Antibody variants against a ketosteroid isomerase homolog

The antibody covers a surface of this ketosteroid isomerase homolog where strands and a helix display nonpolar side chains, next to an acidic loop and exposed arginines.

Target sequence: MTDGPELDPVSVAVRFNECINRRDPDAMSDLMSEDHCFVDTEGAVISGRQPCLDAWRVFFASFPDYRNHFASIIVRGGVATAVGHSVCSEPSLAGPALWTAVVRQNKVAEWRVYADTPEARTRLAIRQD

Starting antibody Fv: VH: QVQLVQSGAEVKKPGASVKVSCKASGYTLKVYFMHWVRQAPGQGLEWMGRILLNSDKIKYAPRLQDRVTMTRDTSTSTVYMELSSLRSEDTAVYYCARGKMAMGGIKYWGQGTTVTVSS VL: DVVMTQSPLSLPVTLGQPASISCKSSQSLEGPLGDSALNWFQQRPGQSPRRLIYEASDRDSGVPDRFSGSGSGTDFTLKISRVEAEDVGVYYCMQNRQLPYTFGQGTRLEIK

Structure prediction before any mutation:
């Protein structure tokens, strides 16, 4: 399906996050599968590449200083799991967070954000030091 | 901390329209989906649609899409739901609801607005 | 549209006894990681709905641990381990996998 070499899921997830940090929805679109979905910290789903991009465009316009910083990222079975934090002048968008990217054929099929809680870390098999 | 305060009860005749407001206050983000859900007397809940605040991206439930219009006033953090060509079966309590995060689900609910459609 | 079917529709329960409510969807609510876009709401008499459970099994903050959700795919269950008087009300499941979001018909829980 892809014409180029298969990238590891970490590389795809990092590139996707770089597009978020640049507020570049066109580049994000290139990294999304057609059936892409976004899942927020409360499990709410936005299904479809275009609906997700519509939401990202509004988010970027509203929060131009939003950044995600990955402290670590691991992969298991096509799923990249990141631990880190977000920074933003809006306090409710700043602080510790976890992410998963389900990667298929060099595309992100699902981008999901989690509040960094003991329950989420257990669900994601992240060691709590 | 999120509070959703809706406009007061309405009594309408068949064929009229109703416009319900929902104002978010407290500590809230400026980018979120606001949903509208209604509940006929003694009946269950029906999702009517959602609007992404600070955009014109709106999704309506297909069953209502020809009669419902959602709008917003970003200067007052208020969203509106207008239902036209009212029928007696539109008698219901109308709720606005939103999630906790900017793109969140349905967690915080307004107090509800009773709309009564009678001849 | 995804049809959500609850059973039973009426659930009389003796104080202190367990209660169990079933919710079935006409299509899978499961995402790529096995997550399920299924929520449970409680509506006490005269009040707005209150979310109890999201993602099939995750309890919202402030919700007593006697409430638990389980299930995946198309079959979901809300359990109350020991029913208390304050639990009287109507319980709804809702799917948020795809639009339009849809609710079950509701289960009225009453103390007998």
């Amino acid at each position: 399906m892809t014409d180029g070499p298969e990238l590891d899921p970490v590389s795809v997830a990092v590139r996707f996050n770089e597009c978020i940090n640049r507020r570049d929805p066109d580049a994000m679109s290139d990294l999304m599968s057609e059936d892409h979905c976004f899942v927020d910290t409360e499990g709410a789903v936005i299904s479809g590449r275009q609906p997700c991009l519509d939401a990202w465009r509004v988010f970027f316009a509203s929060f131009p200083d939003y950044r995600n910083h990955f402290a670590s990222i691991i992969v298991r079975g096509g799923v990249a799991t990141a631990v880190g934090h977000s920074v933003c002048s809006e306090p409710s968008l700043a602080g510790p967070a976890l992410w998963t990217a389900v990667v298929r054929q060099n595309k992100v099929a699902e981008w999901r954000v989690y509040a960094d809680t003991p329950e989420a870390r257990t669900r994601l098999a992240i060691r709590q030091d | 901390q999120v509070q959703l305060v809706q406009s007061g009860a309405e009594v309408k005749k068949p064929g009229a329209s109703v416009k319900v407001s929902c104002k978010a206050s407290g500590y809230t983000l400026k980018v979120y989906f606001m949903h509208w859900v209604r509940q006929a007397p003694g009946q269950g809940l029906e999702w009517m649609g959602r609007i992404l605040l600070n955009s014109d991206k709106i999704k309506y439930a297909p069953r209502l899409q020809d009669r419902v219009t959602m709008t917003r006033d970003t200067s007052t953090s208020t969203v509106y739901m207008e239902l036209s060509s009212l029928r007696s079966e539109d008698t219901a309590v109308y709720y606005c609801a939103r999630g906790k995060m900017a793109m969140g689900g349905i967690k915080y609910w307004g107090q509800g607005t009773t709309v009564t459609v009678s001849s | 549209d995804v049809v959500m079917t609850q059973s039973p529709l009426s659930l009389p329960v003796t104080l202190g006894q367990p209660a169990s409510i079933s919710c079935k969807s006409s299509q899978s609510l499961e995402g790529p990681l096995g997550d399920s876009a299924l929520n449970w709401f409680q509506q006490r008499p005269g009040q707005s709905p209150r979310r109890l459970i999201y993602e099939a099994s995750d309890r919202d903050s402030g919700v007593p641990d006697r409430f638990s959700g389980s299930g995946s795919g198309t079959d979901f269950t809300l359990k109350i381990s020991r029913v208390e008087a304050e639990d009287v009300g109507v319980y709804y499941c809702m799917q948020n996998r795809q639009l339009p979001y849809t609710f079950g018909q509701g289960t009225r829980l009453e103390i007998k």

Every structure and outcome here is computed by a model that predicts structures, and binding has not been measured. Numbering runs sequentially along each chain, without an antibody scheme. Antibody residues are marked heavy or light; all others belong to the target.

1. What does heavy G105K do in CDR-H3? The modelled interaction gets much weaker, and the starting design stays. The glycine only grazes target Asp40, Glu42 and Ala44, while with lysine the antibody cannot be placed reliably. There may be no room for a long side chain, even one of complementary charge.

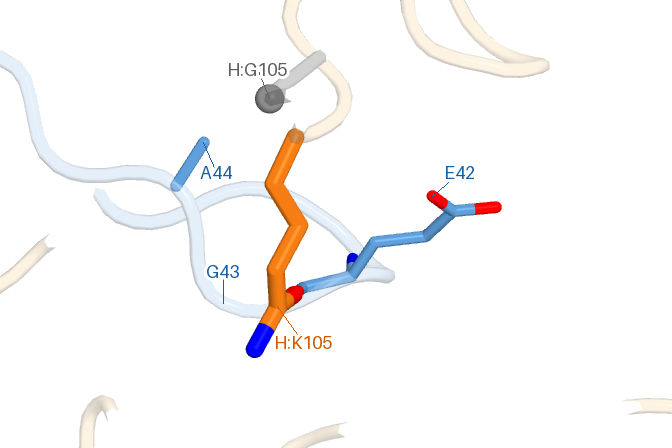
Heavy G105K is shown with the old side chain in gray, the new one in orange, and target Glu42, Gly43 and Ala44 in blue. These views use one predicted model apiece and draw its polar contacts as dashes; only those that persist from model to model count as bonds in the text.

2. How does heavy K57L fare in CDR-H2? It strengthens the modelled interaction and becomes the best design so far. Lysine lies against target Asp54 and forms a salt bridge with it; leucine gives up the bridge but touches both Asp54 and Val58. Covering this nonpolar part of the helix plausibly outweighs losing the charge pair and some packing by heavy Phe33 and Leu52.

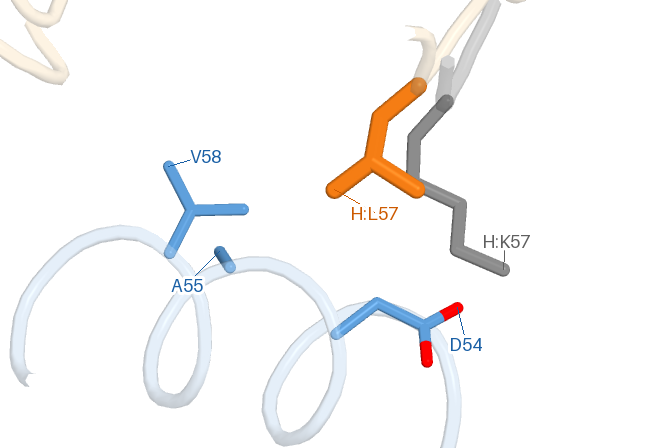
Heavy K57L appears with target Asp54, Ala55 and Val58.

3. What follows from heavy Y27N in CDR-H1? The modelled interaction stays about the same, so tyrosine remains. Its ring only brushes target Glu90 and Pro91, and asparagine makes no lasting contact, which suggests there is little to lose here.

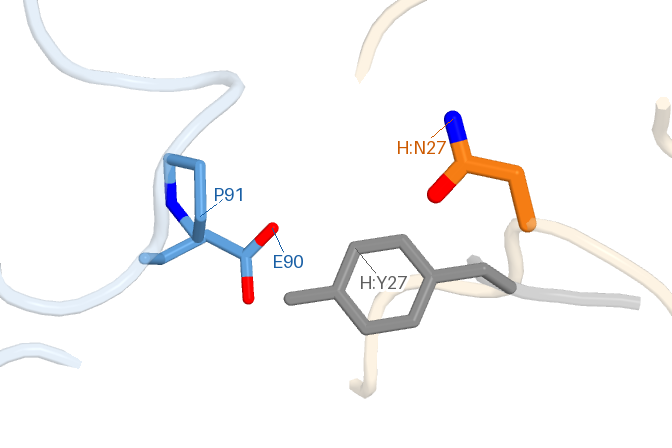
Heavy Y27N is drawn with target Glu90 and Pro91.

4. What happens when light D58K reverses a charge in CDR-L2? Modelled strength hardly changes, and the swap is dropped. Aspartate forms a salt bridge with target Arg123, whereas lysine puts a positive charge near Arg112 and Arg123. Light Asp35 gains a bridge to Arg123, which may compensate.

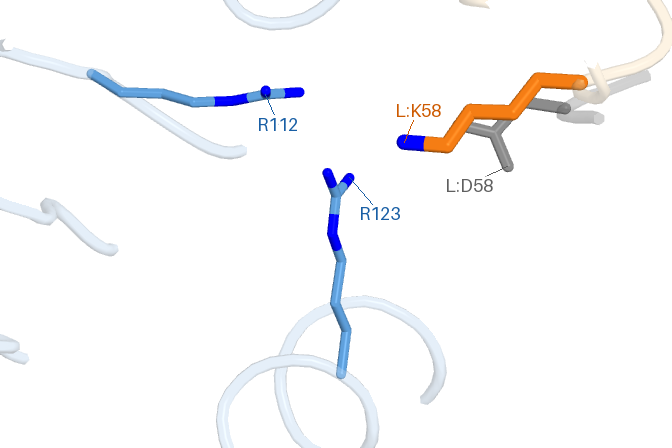
Light D58K appears with target Arg112 and Arg123.

5. How does CDR-H3 respond to heavy G99R? The modelled interaction becomes far weaker, and glycine is retained. Where glycine scarcely meets target Glu42, arginine presses against it and forms salt bridges with Asp40 and Glu42. However, hydrogen bonds from the heavy Gly104 backbone to Asp40 and from heavy Asn54 to Ser62 disappear. The added bulk probably shifts the loop at a cost that the charge pairs cannot repay.

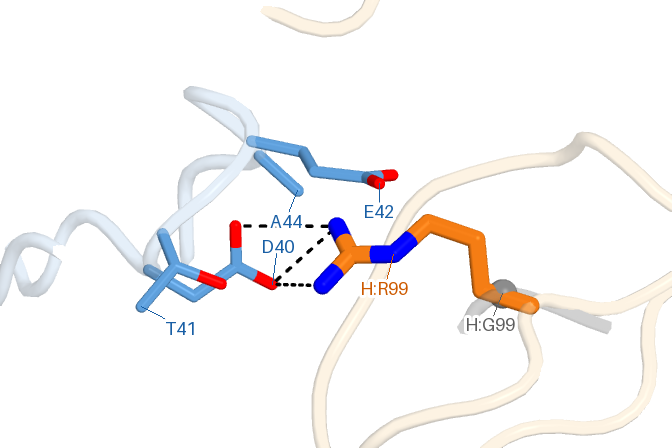
Heavy G99R is shown with target Asp40, Thr41, Glu42 and Ala44.

6. What comes of light E55D in CDR-L2? The modelled interaction gets stronger, and the swap is kept. Both acids pair with target Arg112 and Arg123, so those contacts alone do not explain the gain. The shorter side chain may let neighbours settle differently: heavy Lys107 gains a salt bridge to Glu42, and light Asn96 a hydrogen bond to the Gly43 backbone.

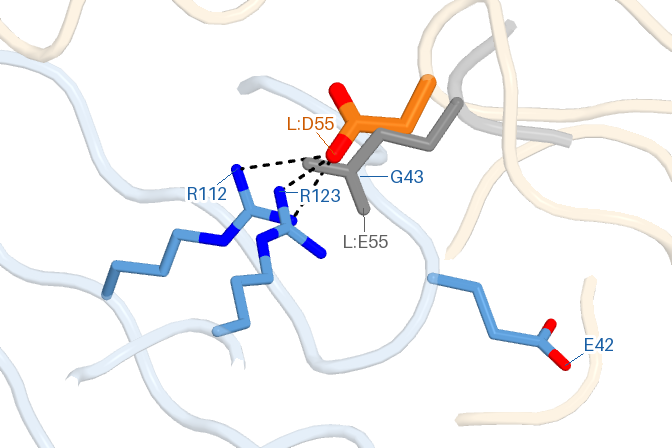
Light E55D is drawn with target Glu42, Gly43, Arg112 and Arg123.

7. What does the pair heavy M103L/light L33V do? It weakens the modelled interaction, and neither swap carries forward. In CDR-H3, methionine reaches target Phe38, Ile46, Ala55 and Phe59, but leucine reaches only Phe38. In CDR-L1, valine keeps target Val79 and Thr100 but loses Val102. Thinner nonpolar packing is a likely cause, despite new backbone hydrogen bonds to Glu42, though this round cannot separate the swaps.

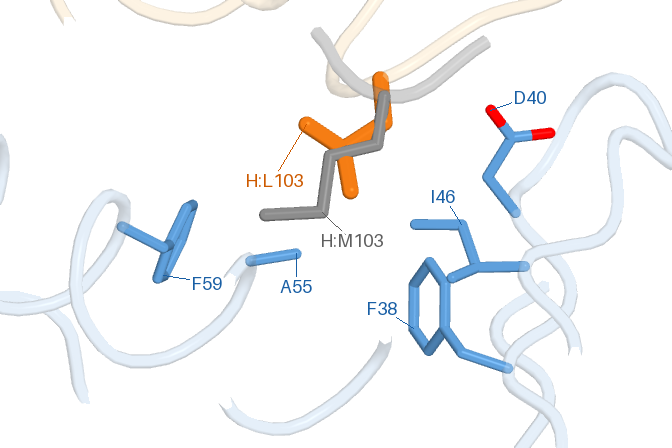
Heavy M103L appears with target Phe38, Asp40, Ile46, Ala55 and Phe59.

8. And heavy M103F on its own? The modelled interaction gets much stronger, making this the best design so far. Phenylalanine meets the same target residues as methionine: Phe38, Ile46, Ala55 and Phe59. A broad, rigid ring probably fills this partly aromatic patch better than a flexible chain. The gain comes despite lost hydrogen bonds to Asp40 and Ser62, so their loss alone is unlikely to explain round 5.

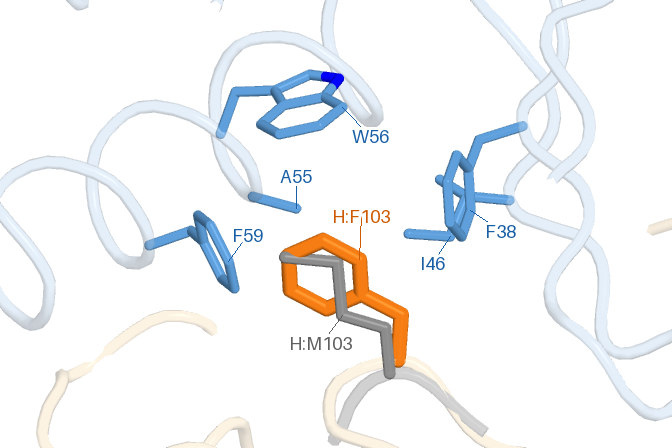
Heavy M103F is shown with target Phe38, Ile46, Ala55, Trp56 and Phe59.

9. Where does heavy K107R in CDR-H3 lead? The modelled interaction holds roughly steady, and lysine stays. Either side chain rests against target Glu42 and forms a salt bridge with it, so either positive group seems to serve.

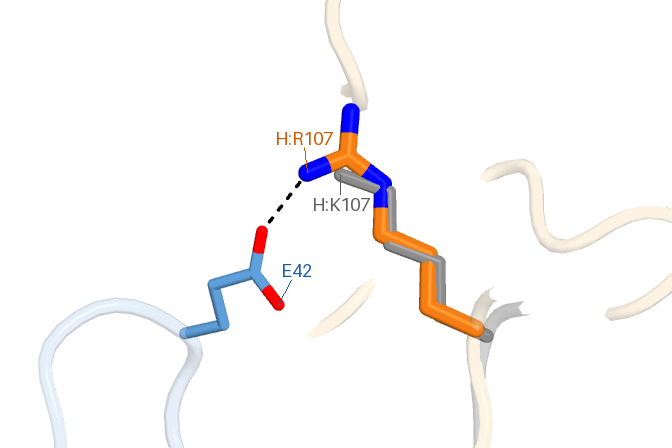
Heavy K107R is drawn with target Glu42.

10. What is the effect of light N96L in CDR-L3? The result is a weaker modelled interaction, and the swap is set aside. Asparagine hydrogen-bonds to the backbone of target Gly43; leucine's side chain cannot, and it only skims Val45. Heavy Lys107 also loses its hold on Glu42, suggesting that these polar contacts support each other.

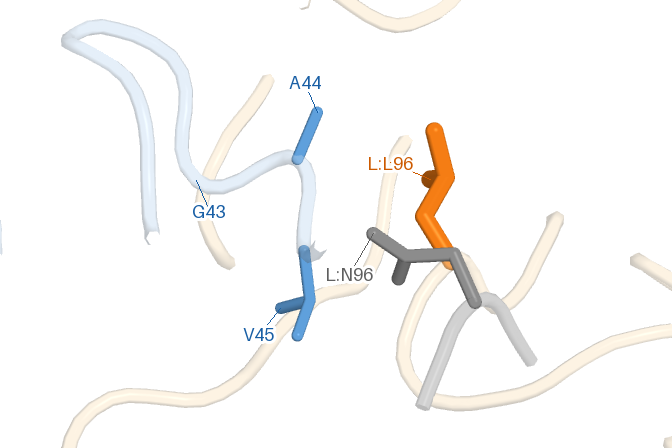
Light N96L appears with target Gly43, Ala44 and Val45.

11. How does light G31L/D58I compare with the best design so far? The modelled interaction grows stronger, and both swaps carry forward. In CDR-L1, leucine lies against target Cys37 and Val45, where glycine has no stable contact. In CDR-L2, isoleucine trades the salt bridge with Arg123 for packing against it. Elsewhere, heavy Ala102 reaches Phe59, while light Arg51 loses its bridge to Glu42. Added nonpolar contact may explain the gain, but neither swap is tested alone.

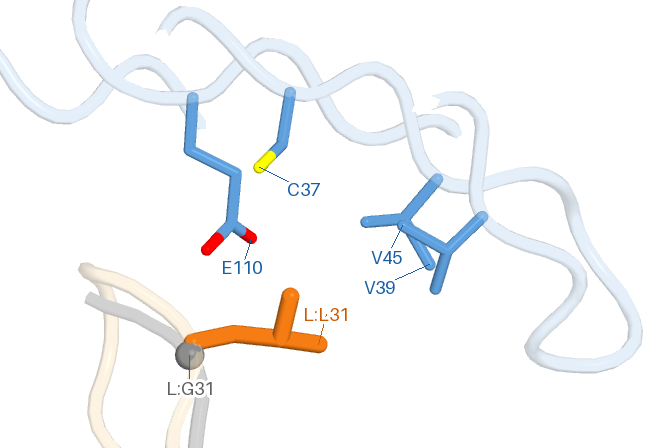
Light G31L is shown with target Cys37, Val39, Val45 and Glu110.

12. What does a larger ring do in heavy F103W? Modelled strength is essentially unchanged, so phenylalanine remains. Both rings contact target Phe38, Ile46, Ala55, Trp56 and Phe59. The patch appears to accept either aromatic without rewarding extra size.

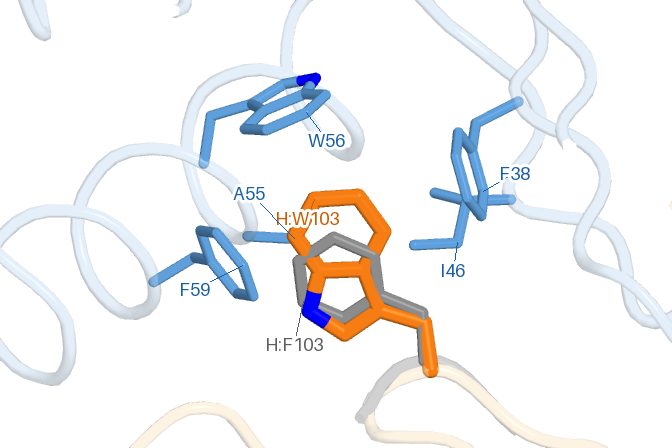
Heavy F103W is drawn with target Phe38, Ile46, Ala55, Trp56 and Phe59.

13. What about light I58S? It leaves the modelled interaction much as it is, and isoleucine stays. Serine replaces packing against target Arg123 with a hydrogen bond to it. Together with round 4, this suggests a position that tolerates quite different chemistries.

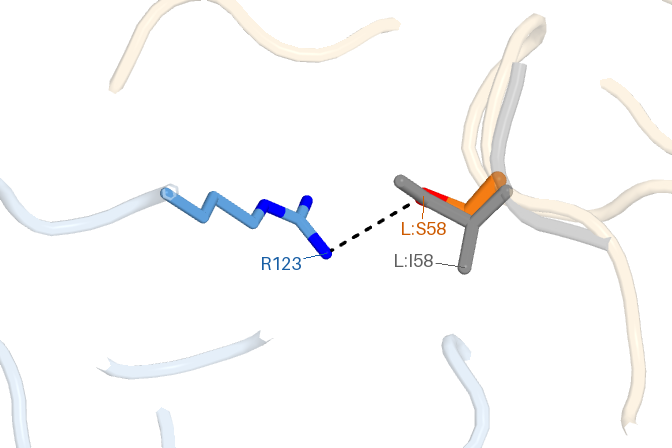
Light I58S appears with target Arg123.

14. How does light L33Y fare in CDR-L1? The modelled interaction is about as strong as before, and leucine is retained. Tyrosine preserves the contacts with target Val79, Thr100 and Val102 and the backbone hydrogen bond to Glu110. It also reaches Leu124, with no evident benefit, perhaps because leucine already covers the useful surface.

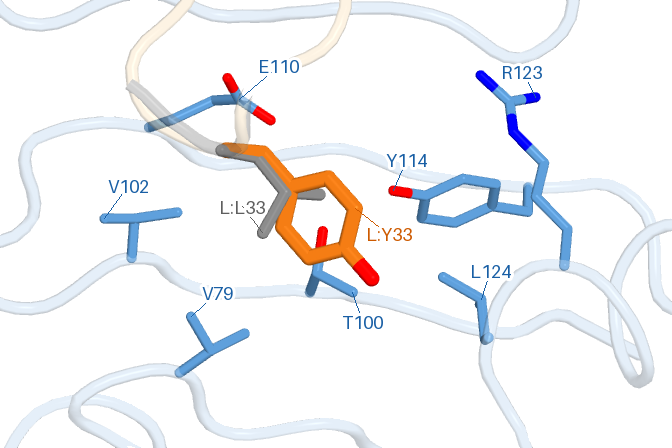
Light L33Y is shown with target Val79, Thr100, Val102, Glu110 and Leu124.

The best design overall comes from round 11 and carries heavy K57L/M103F and light G31L/E55D/D58I. Its modelled interaction is much stronger than that of the start, and its interface is predicted with confidence.

Final sequence: VH: QVQLVQSGAEVKKPGASVKVSCKASGYTLKVYFMHWVRQAPGQGLEWMGRILLNSDLIKYAPRLQDRVTMTRDTSTSTVYMELSSLRSEDTAVYYCARGKMAFGGIKYWGQGTTVTVSS VL: DVVMTQSPLSLPVTLGQPASISCKSSQSLELPLGDSALNWFQQRPGQSPRRLIYDASIRDSGVPDRFSGSGSGTDFTLKISRVEAEDVGVYYCMQNRQLPYTFGQGTRLEIK

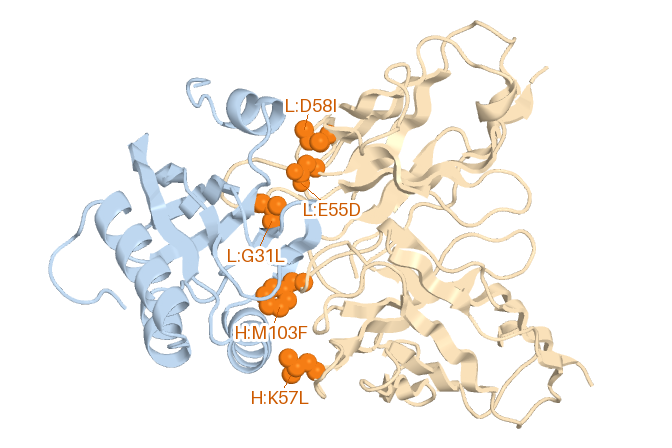
The whole final complex shows the target in pale blue and the antibody in pale orange, with side chains that differ from the start as orange spheres.

The predictions favor an aromatic side chain at heavy 103, facing the target patch around Phe38 and Phe59, and leucine at heavy 57 against Val58. Leucine or tyrosine suits light 33, while leucine at light 31 is supported only as part of a pair. Among polar contacts, they favor aspartate at light 55 beside Arg112 and Arg123 and asparagine at light 96 for the Gly43 backbone, with lysine or arginine at heavy 107 near Glu42. Heavy 27 and light 58 tolerate the swaps tried. The changes to avoid are long basic side chains in place of heavy Gly99 or Gly105, leucine at light 96, and shortening heavy 103 and light 33 together.